The starting design was a nanobody modelled against ribosome-binding factor A from Nitrosococcus oceani. All structures and binding outcomes here were computed, and none was measured by experiment.

Target: MSQEFSRARRVGELLQRELARLFQEELKDPRVKLVTVSHVRVSPDLRQAKAYVTFLGKEEDTQEQLAVLNKAAGFLQHGLSQRVELRVIPRLQFVYDDSIERGRRLSALIDKAVQKETDGESDNSTE

Starting design: QVQLQESGGGLVQPGGSLRLSCAASGTSLSITFRGWYRQAPGKERELVASIFGKSLTRYAESVEGRFTISRDNVKNTLYLQMNSLKPEDTAMYYCRDEITDSWGQGTQVTVSS

Modelled complex:
Amino acid sequence: MSQEFSRARRVGELLQRELARLFQEELKDPRVKLVTVSHVRVSPDLRQAKAYVTFLGKEEDTQEQLAVLNKAAGFLQHGLSQRVELRVIPRLQFVYDDSIERGRRLSALIDKAVQKETDGESDNSTE
Amino acid sequence: QVQLQESGGGLVQPGGSLRLSCAASGTSLSITFRGWYRQAPGKERELVASIFGKSLTRYAESVEGRFTISRDNVKNTLYLQMNSLKPEDTAMYYCRDEITDSWGQGTQVTVSS
């Protein structure tokens, strides 16, 4: 076990809290568009950070909203440097947290496979 | 497709003020990253100010303290309040959606005595 792993975890927890606070301050919109920061994974060398996010709203908007965050990543990194006391601010990348959606897709796939075997229906999709 | 339309430019004396507006359409996303740029004759287009969300801003050094960028989420409109204008602020001012790299057509600001 290395000190770098433990420090990376602590930096990730700090960044998660400060990003969440920043988004609440800047993106709170009575019209319902919210960003949730699930967790932040920081590399052992403390130079990279992946921030896992979900969005309240339409699923088709997810890729566009993620693109906004990633286009603004350097801007947001600078904003974080004003809020935290870190010697090195990791480079931010935002990724969609699809852990719940992956579980739903697997469950639906299993249900379709069971129904397909029961009905004897062949799959006729092409492409 | 984000569409942007600037307004509010004009002729003003040194020390005066103007407020530029940029109306955006073609998106319902509340998360935005937008900016104001300017281009003087014979010069490259340069960043003046950027805003993420409601109030996270950055400014070019040459305008800091004199210009204020802001956004009205309800109207989907970006503003640039320009105070203490100088002749060197004379330029065509453009708003930009930083996500789609979309530009407005520009509005002229002329500061002369």

Residues are numbered sequentially along each chain, without an antibody numbering scheme.

The binder lay against two target helices, one carrying L22 and E26 and the other V68, K71, A72, F75, L76 and H78. In CDR2, binder F52 rested among target F23, L27, A72, F75 and L76. Binder K54, S55 and L56 hydrogen-bonded to target E26, while binder S50, L56 and R58 gathered around target F75.

In CDR1, binder L29 touched target E64, I31 touched L27 and V68, and F33 lay over A72 and F75. In CDR3, binder I99 met target V68 and K71, and D101 formed a salt bridge with that lysine.

Each round changed the binder and compared the variant with the current lead, initially the starting design. Only changes that improved on the lead were carried forward.

## Round 1

When S30->E, F33->S and K54->R were introduced, predicted binding weakened. Binder E30 reached target L34, and R54 kept its hold on E26 while extending to L27 and P30. However, binder S33 left target A72 and only grazed F75, and binder L56 slipped off L22. Losing the aromatic cover at position 33 may have outweighed the additions, though no change was tested separately.

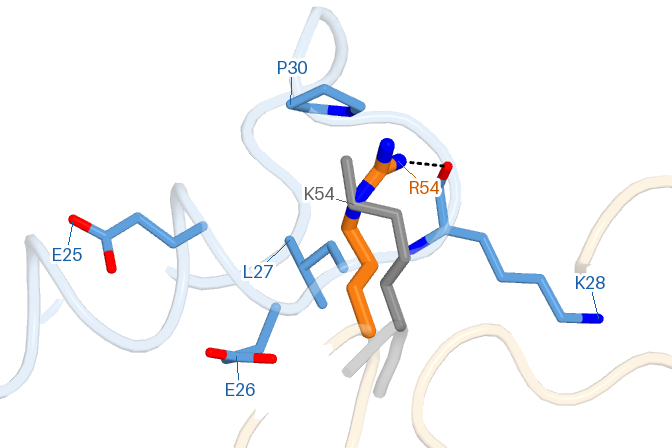
K54->R near target E26, L27 and P30, with the old side chain gray, the new one orange and target residues blue. Each close-up shows one of several predicted models, with close polar atoms joined by dashes; the description keeps to bonds found in a majority of the models.

## Round 2

With F52->Y included, the binder was predicted to fall far short of the current lead. The variant could not be placed reliably on the target. Binder F52 had been surrounded by the nonpolar target residues F23, L27, A72, F75 and L76. Tyrosine adds only a hydroxyl, so this pocket probably lacks either room or a hydrogen-bond partner for it.

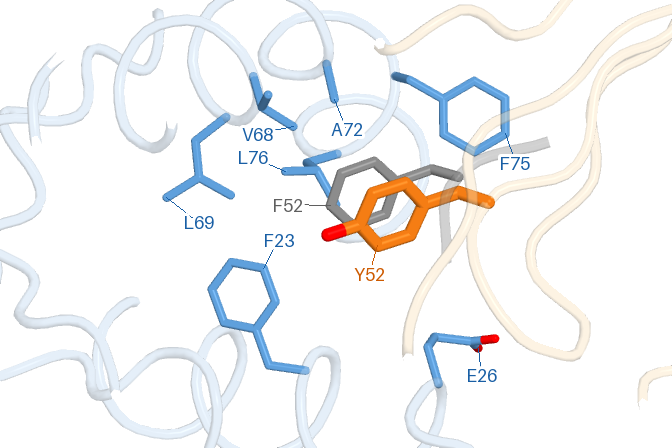
F52->Y among target F23, A72, F75 and L76.

## Round 3

For the S30->R, F52->T and I99->M variant, expected binding was much weaker than the current lead's. No dependable pose emerged. Threonine is too short and polar to fill the pocket as binder F52 had, making it the likeliest culprit. The changes at binder S30, which had brushed target K33, and I99, beside V68 and K71, may also have contributed.

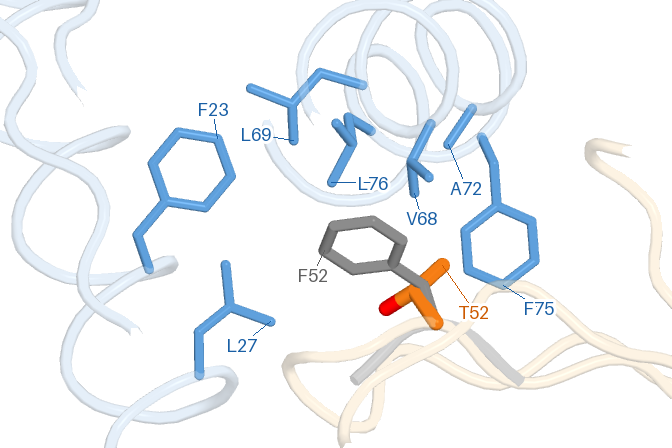
F52->T overlaid on the earlier pose, near target F23, L27, F75 and L76.

## Round 4

The changes were L56->Y, R58->Y and I99->L, and the predicted outcome was a loss of affinity. Binder Y56 kept the leucine's contacts, reached target L76 and G79, and hydrogen-bonded to the G79 backbone. Meanwhile, binder Y58 lost target H78 and L99 lost K71. The extra reach of Y56 apparently did not make up for thinner contact elsewhere along the helix.

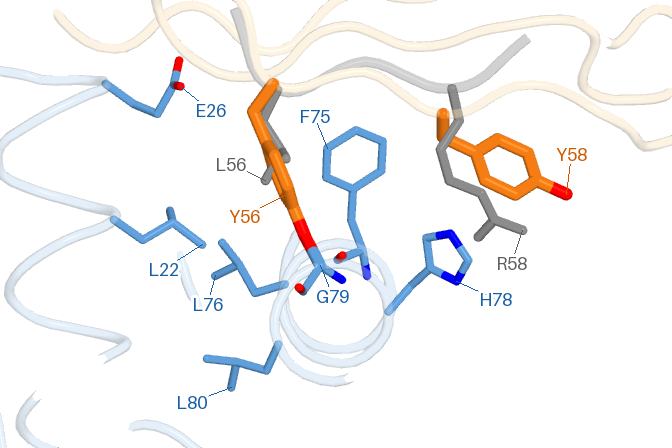
L56->Y and R58->Y beside target L22, F75, H78 and G79.

## Round 5

With S50->F, L56->I and T57->G, modelled binding suffered badly. The model settled on no trustworthy arrangement. All of these binder positions had bordered target F75, though T57 only faintly. A phenyl ring at 50 could crowd it, isoleucine branches closer to the backbone than leucine, and glycine could loosen CDR2. Their effects could not be separated.

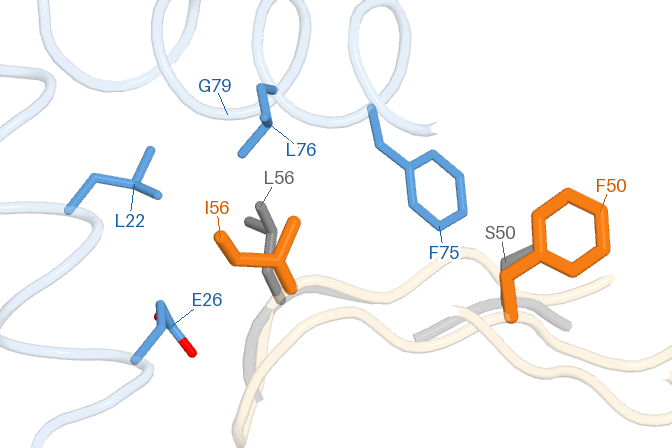
L56->I and S50->F near target L22, E26 and F75.

## Round 6

Under S28->Y, F33->L and S50->Q, the predicted interaction was essentially unaffected, so the lead stayed. Binder L33 still covered target A72 and F75, Q50 still met F75, and position 28 remained without a stable partner. The salt bridge from binder D101 to target K71 disappeared. In this combination, a nonpolar side chain seemed sufficient at 33 even without a ring.

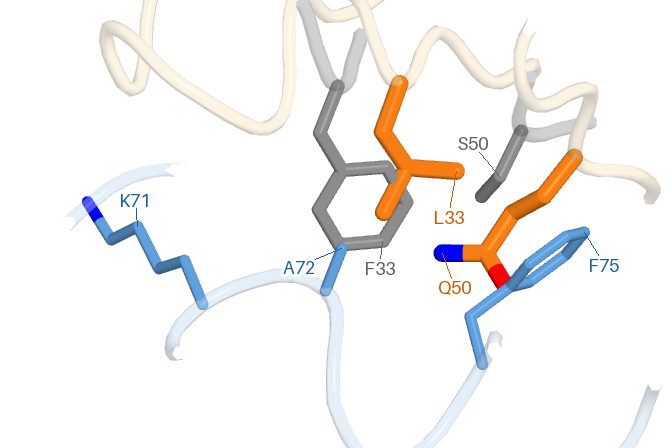
F33->L and S50->Q beside target K71, A72 and F75.

## Round 7

When I31->V, F33->L and F52->D were introduced, predicted binding dropped sharply. The variant's position on the target was uncertain. Leucine at 33 had just been tolerated, and valine only shortened the side chain facing target L27 and V68. Suspicion therefore fell on binder D52, which would bring a charge into a hydrophobic pocket, where shedding water is costly.

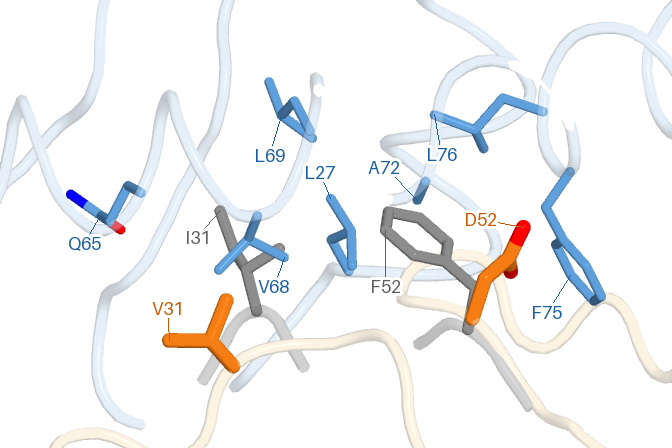
F52->D and I31->V overlaid on the earlier pose, near target L27, V68, F75 and L76.

## Round 8

With E98->K included, the binder was predicted to outbind the current lead, and this variant replaced it. Binder position 98, in CDR3, made only glancing contact with target K71 before and after, so the contacts did not explain the gain. Reversing the charge may have affected the loop's shape or longer-range electrostatics.

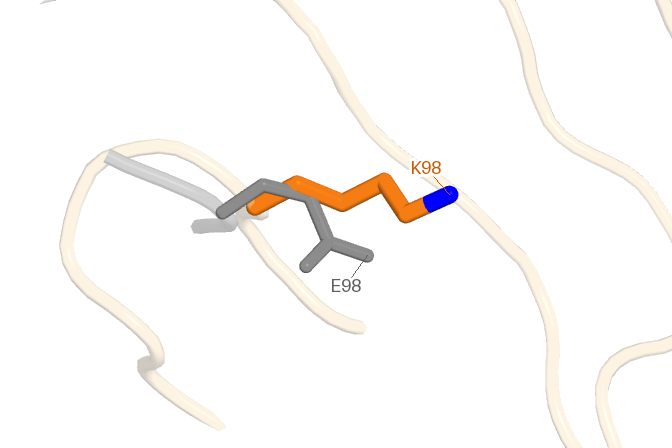
E98->K, with no target residue near enough to be drawn.

## Round 9

For the S28->I, T32->I and K54->A variant, expected binding was stronger than the current lead's, and all three changes were kept. Binder positions 28 and 32 had lacked stable partners. Now I28 lay against target D29, R31 and V32, and I32 against L27, all in the loop following E26. Binder A54 preserved the hydrogen bonds to target E26, which used its backbone and needed no lysine.

Binder L29 also met target Q65, and the backbone of binder N73 bonded to target R31. Binder I31 lost target L27 and V68, and F52 lost F23. The new nonpolar contact with the loop plausibly drove the gain, but no change was isolated.

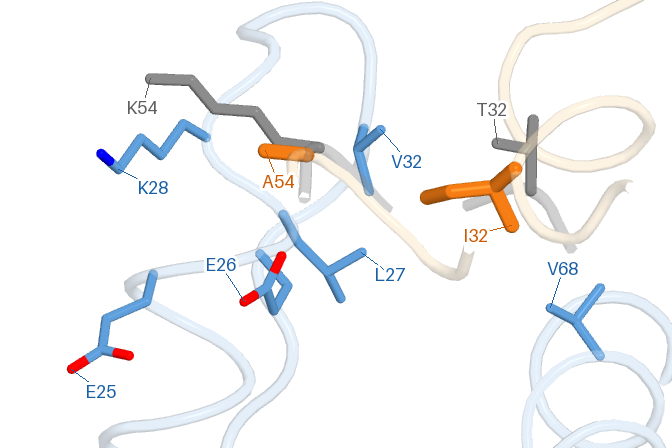
K54->A and T32->I near target E26, L27 and V32.

## Round 10

The change was R58->F, and the predicted outcome was a large loss of affinity. Binder F58 touched target F75 and H78 just as the arginine had. Farther away, binder I28 lost target V32 and I32 lost L27. The local contacts did not account for the drop, although the rigid ring may have nudged the binder enough to loosen CDR1.

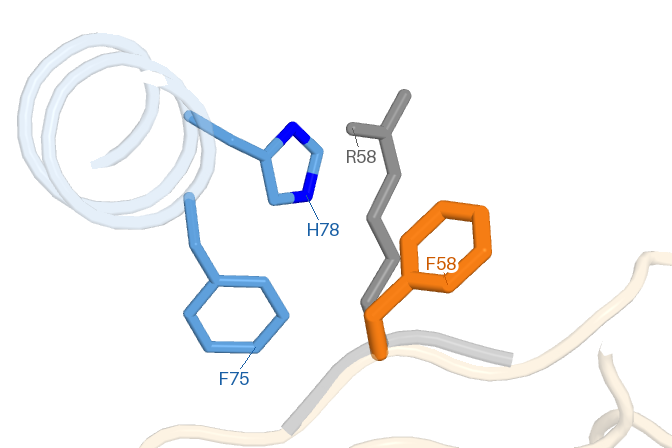
R58->F beside target F75 and H78.

## Round 11

With I99->V, modelled binding was about the same, and the change was not kept. Binder V99 rested on target V68 as the isoleucine had, suggesting that a smaller branched side chain could serve here. Binder I32 picked up target V32, and F52 picked up F23 and E26, without a net benefit.

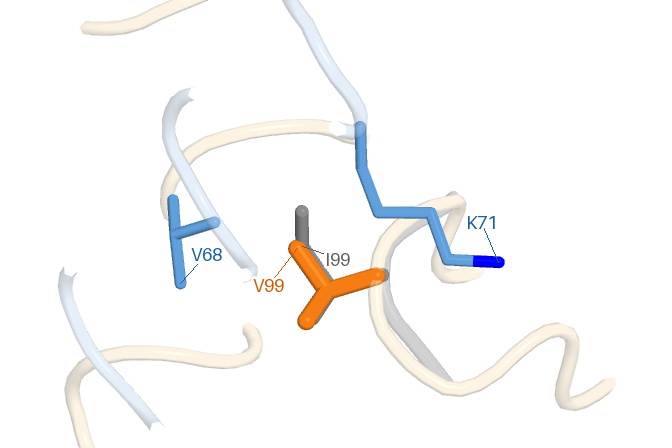
I99->V next to target V68 and K71.

## Round 12

Under I28->T, R58->F and K98->E, the predicted interaction was disfavoured. Binder T28 kept target R31 but lost D29 and V32, although binder I32 now reached V32. Binder F58 lost target H78, and E98 still only grazed K71. The decline fitted the earlier results at 58 and 98, but it was milder than with R58->F alone, so the effects did not simply add.

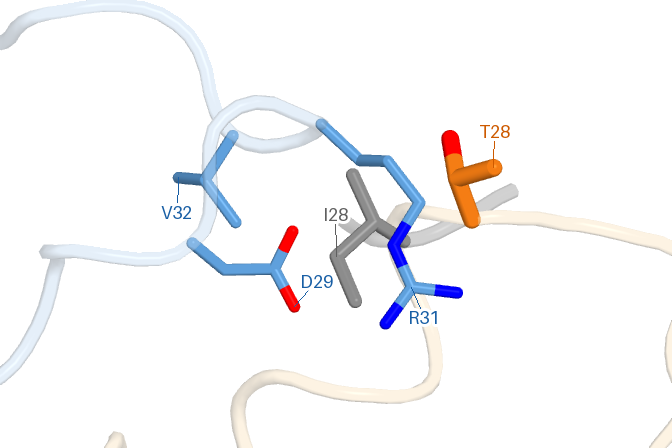
I28->T beside target D29, R31 and V32.

## Round 13

When L56->R, T57->V and R58->H were introduced, predicted binding weakened greatly. No reliable complex was obtained. Binder L56 had spanned target L22, E26 and F75, and arginine would put a charge against that largely nonpolar patch. Histidine would shorten the reach of binder position 58 toward target F75 and H78. Either could have mattered, as could valine at the peripheral position 57.

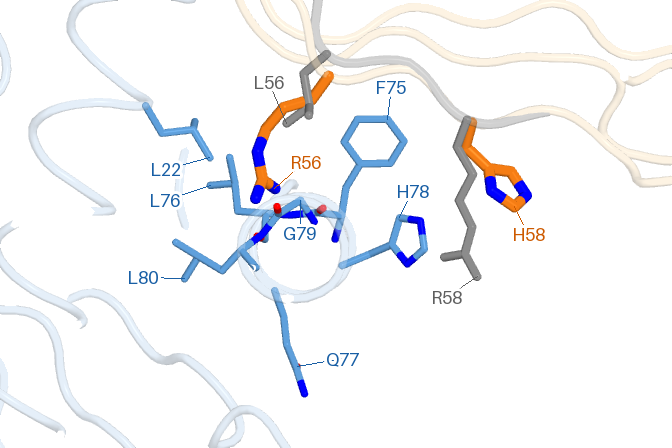
L56->R and R58->H overlaid on the earlier pose, near target L22, F75 and H78.

## Round 14

With L29->D, L56->D and I99->F included, the binder was predicted to trail the current lead by a wide margin. Its pose was left unresolved. Binder D56 would replace leucine's nonpolar surface with a negative charge beside target E26, a plausible source of repulsion. Binder D29 also removed a leucine, next to target Q65, and F99 added bulk at V68.

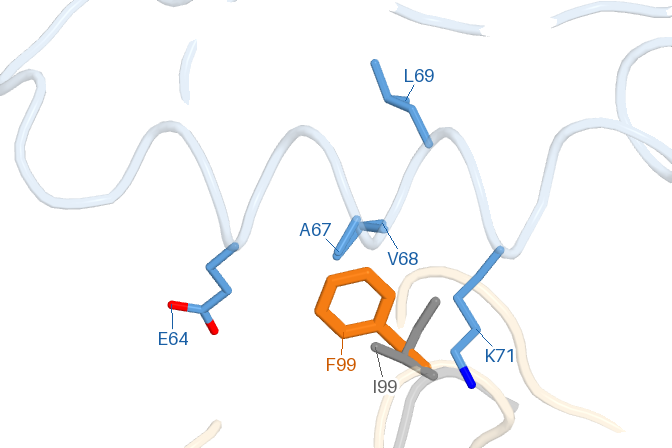
I99->F overlaid on the earlier pose, near target E64, V68 and K71.

## Round 15

For the I32->V, F33->D and L56->M variant, expected binding was far weaker than the current lead's. The model could not position it with confidence. Aspartate at binder position 33 was the harshest substitution, placing a charge where a ring had covered target A72 and F75. The milder changes, facing target L27 from position 32 and L22 and F75 from 56, could not be judged individually.

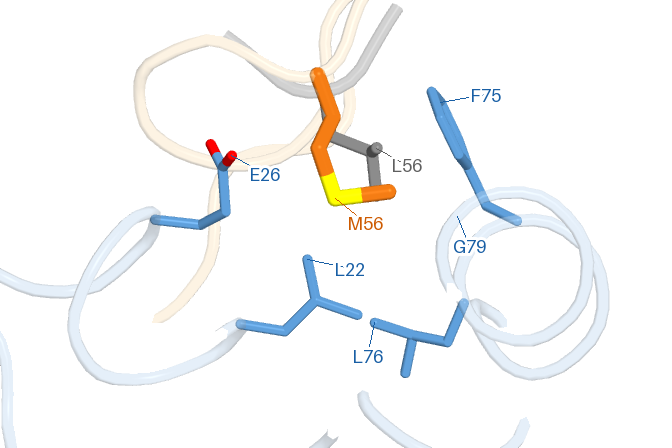
L56->M near target L22, E26 and F75.

## Round 16

The changes were L29->W, I31->L and D101->E, and the predicted outcome was a gain of affinity. This variant became the current lead. Binder L29 had touched only target Q65, whereas W29 spread across V32, V35, V68 and L69, a hydrophobic patch where loop, strand and helix meet. Binder position 31 still had no lasting contact, and E101 retained the salt bridge to target K71. The broad indole ring was the likeliest source of the gain, though it was not tested alone.

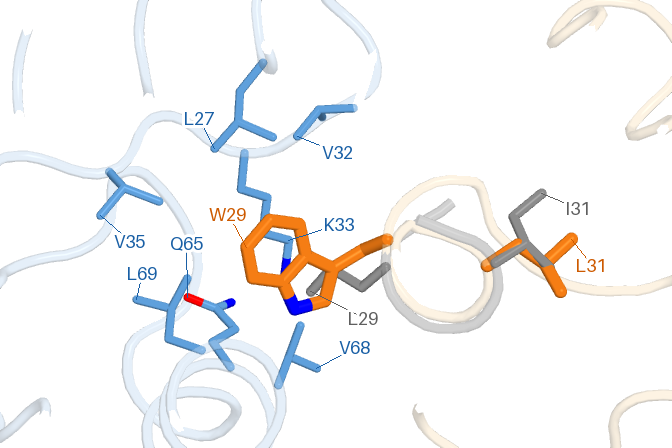
L29->W and I31->L near target V32, V35, V68 and L69.

## Round 17

With I28->L, A54->P and L56->I, modelled binding fell steeply. Binder P54 and I56 both lost their hydrogen bonds to target E26, with P54 moving to V32 and I56 gaining L76. Proline has no backbone NH and restricts loop shape, which could explain this. CDR1 rearranged too: binder L28, W29 and I32 turned to target L34, giving up their contacts with R31, V32 and L27.

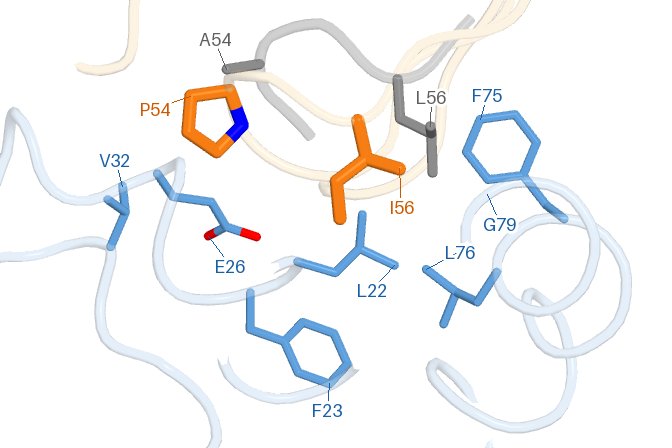
L56->I and A54->P near target L22, E26, V32 and F75.

## Round 18

Under I32->K, S50->L and G53->L, the predicted interaction was strongly disfavoured. The binder shifted on the target. Binder G53 had only brushed target E26, but L53 pressed against L22 and F23, while L50 stayed on F75. Binder K32 lost target L27, I28 lost R31 and V32, and W29 lost V32, although L31 gained L69. Added bulk in CDR2 and a charge facing L27 may both have pried CDR1 off the target loop.

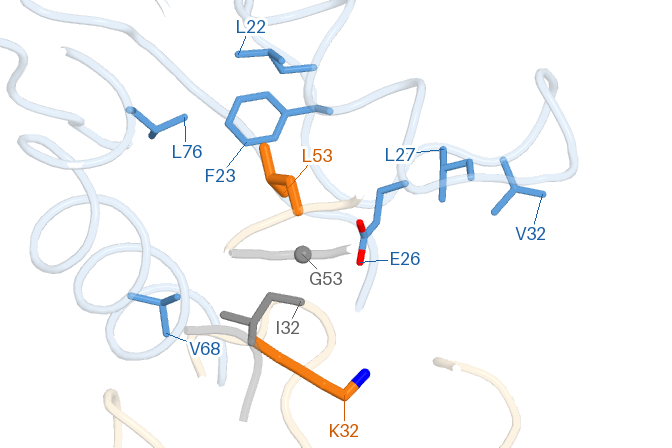
G53->L and I32->K near target L22, F23, L27 and V32.

## Round 19

When F33->L, G53->P and I99->V were introduced, predicted binding was much reduced. No credible pose was found. The first and last changes shrank side chains along the target helix from V68 to F75, but each had been tolerated in an earlier design. That pointed tentatively to binder P53, which may have distorted the CDR2 turn that holds target E26.

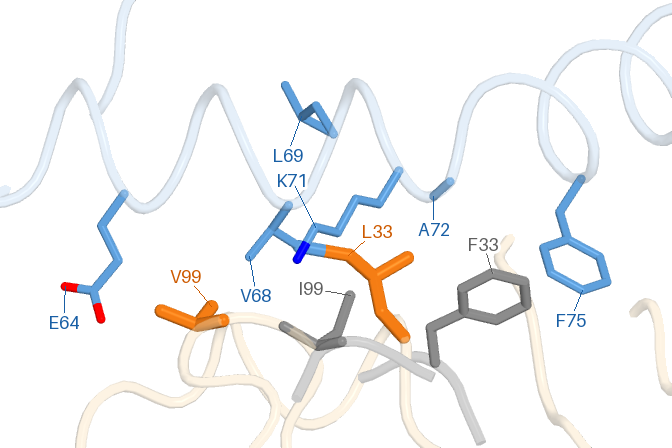
F33->L and I99->V near target V68, K71, A72 and F75.

## What the predictions favor

The best design was the lead from round 16, with a confidently modelled interface and predicted binding far better than the start. It carried S28->I, L29->W, I31->L, T32->I, K54->A, E98->K and D101->E.

Final design: QVQLQESGGGLVQPGGSLRLSCAASGTIWSLIFRGWYRQAPGKERELVASIFGASLTRYAESVEGRFTISRDNVKNTLYLQMNSLKPEDTAMYYCRDKITESWGQGTQVTVSS

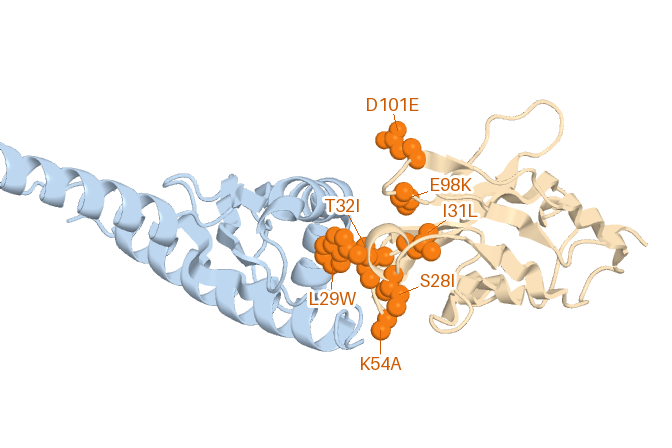
The whole final complex, with the target pale blue, the binder pale orange and side chains that differ from the start as orange spheres.

The predictions favored a hydrophobic core around target L27, A72, F75 and L76. Binder position 52 needed phenylalanine, and even tyrosine was poorly tolerated. Position 33 suited phenylalanine or, in one combination, leucine. Every variant replacing L56 did worse, though always alongside other changes. Arginine was preferred to aromatic rings at 58, beside target F75 and H78.

Target E26 was held by the backbone of binder 54 to 56 and the S55 side chain, with alanine sufficient at 54. In CDR1, the favored design placed isoleucines at 28 and 32 against the target loop and tryptophan at 29 on V32, V35, V68 and L69. CDR3 suited isoleucine or valine at 99 and an acid at 101 facing target K71. Lysine beat glutamate at 98 for unclear reasons.

The features to avoid, mostly inferred from combined changes, were charged or small polar residues at binder 33, 52 and 56, a charge at 32, large hydrophobic side chains at 50 and 53, and proline at 53 or 54.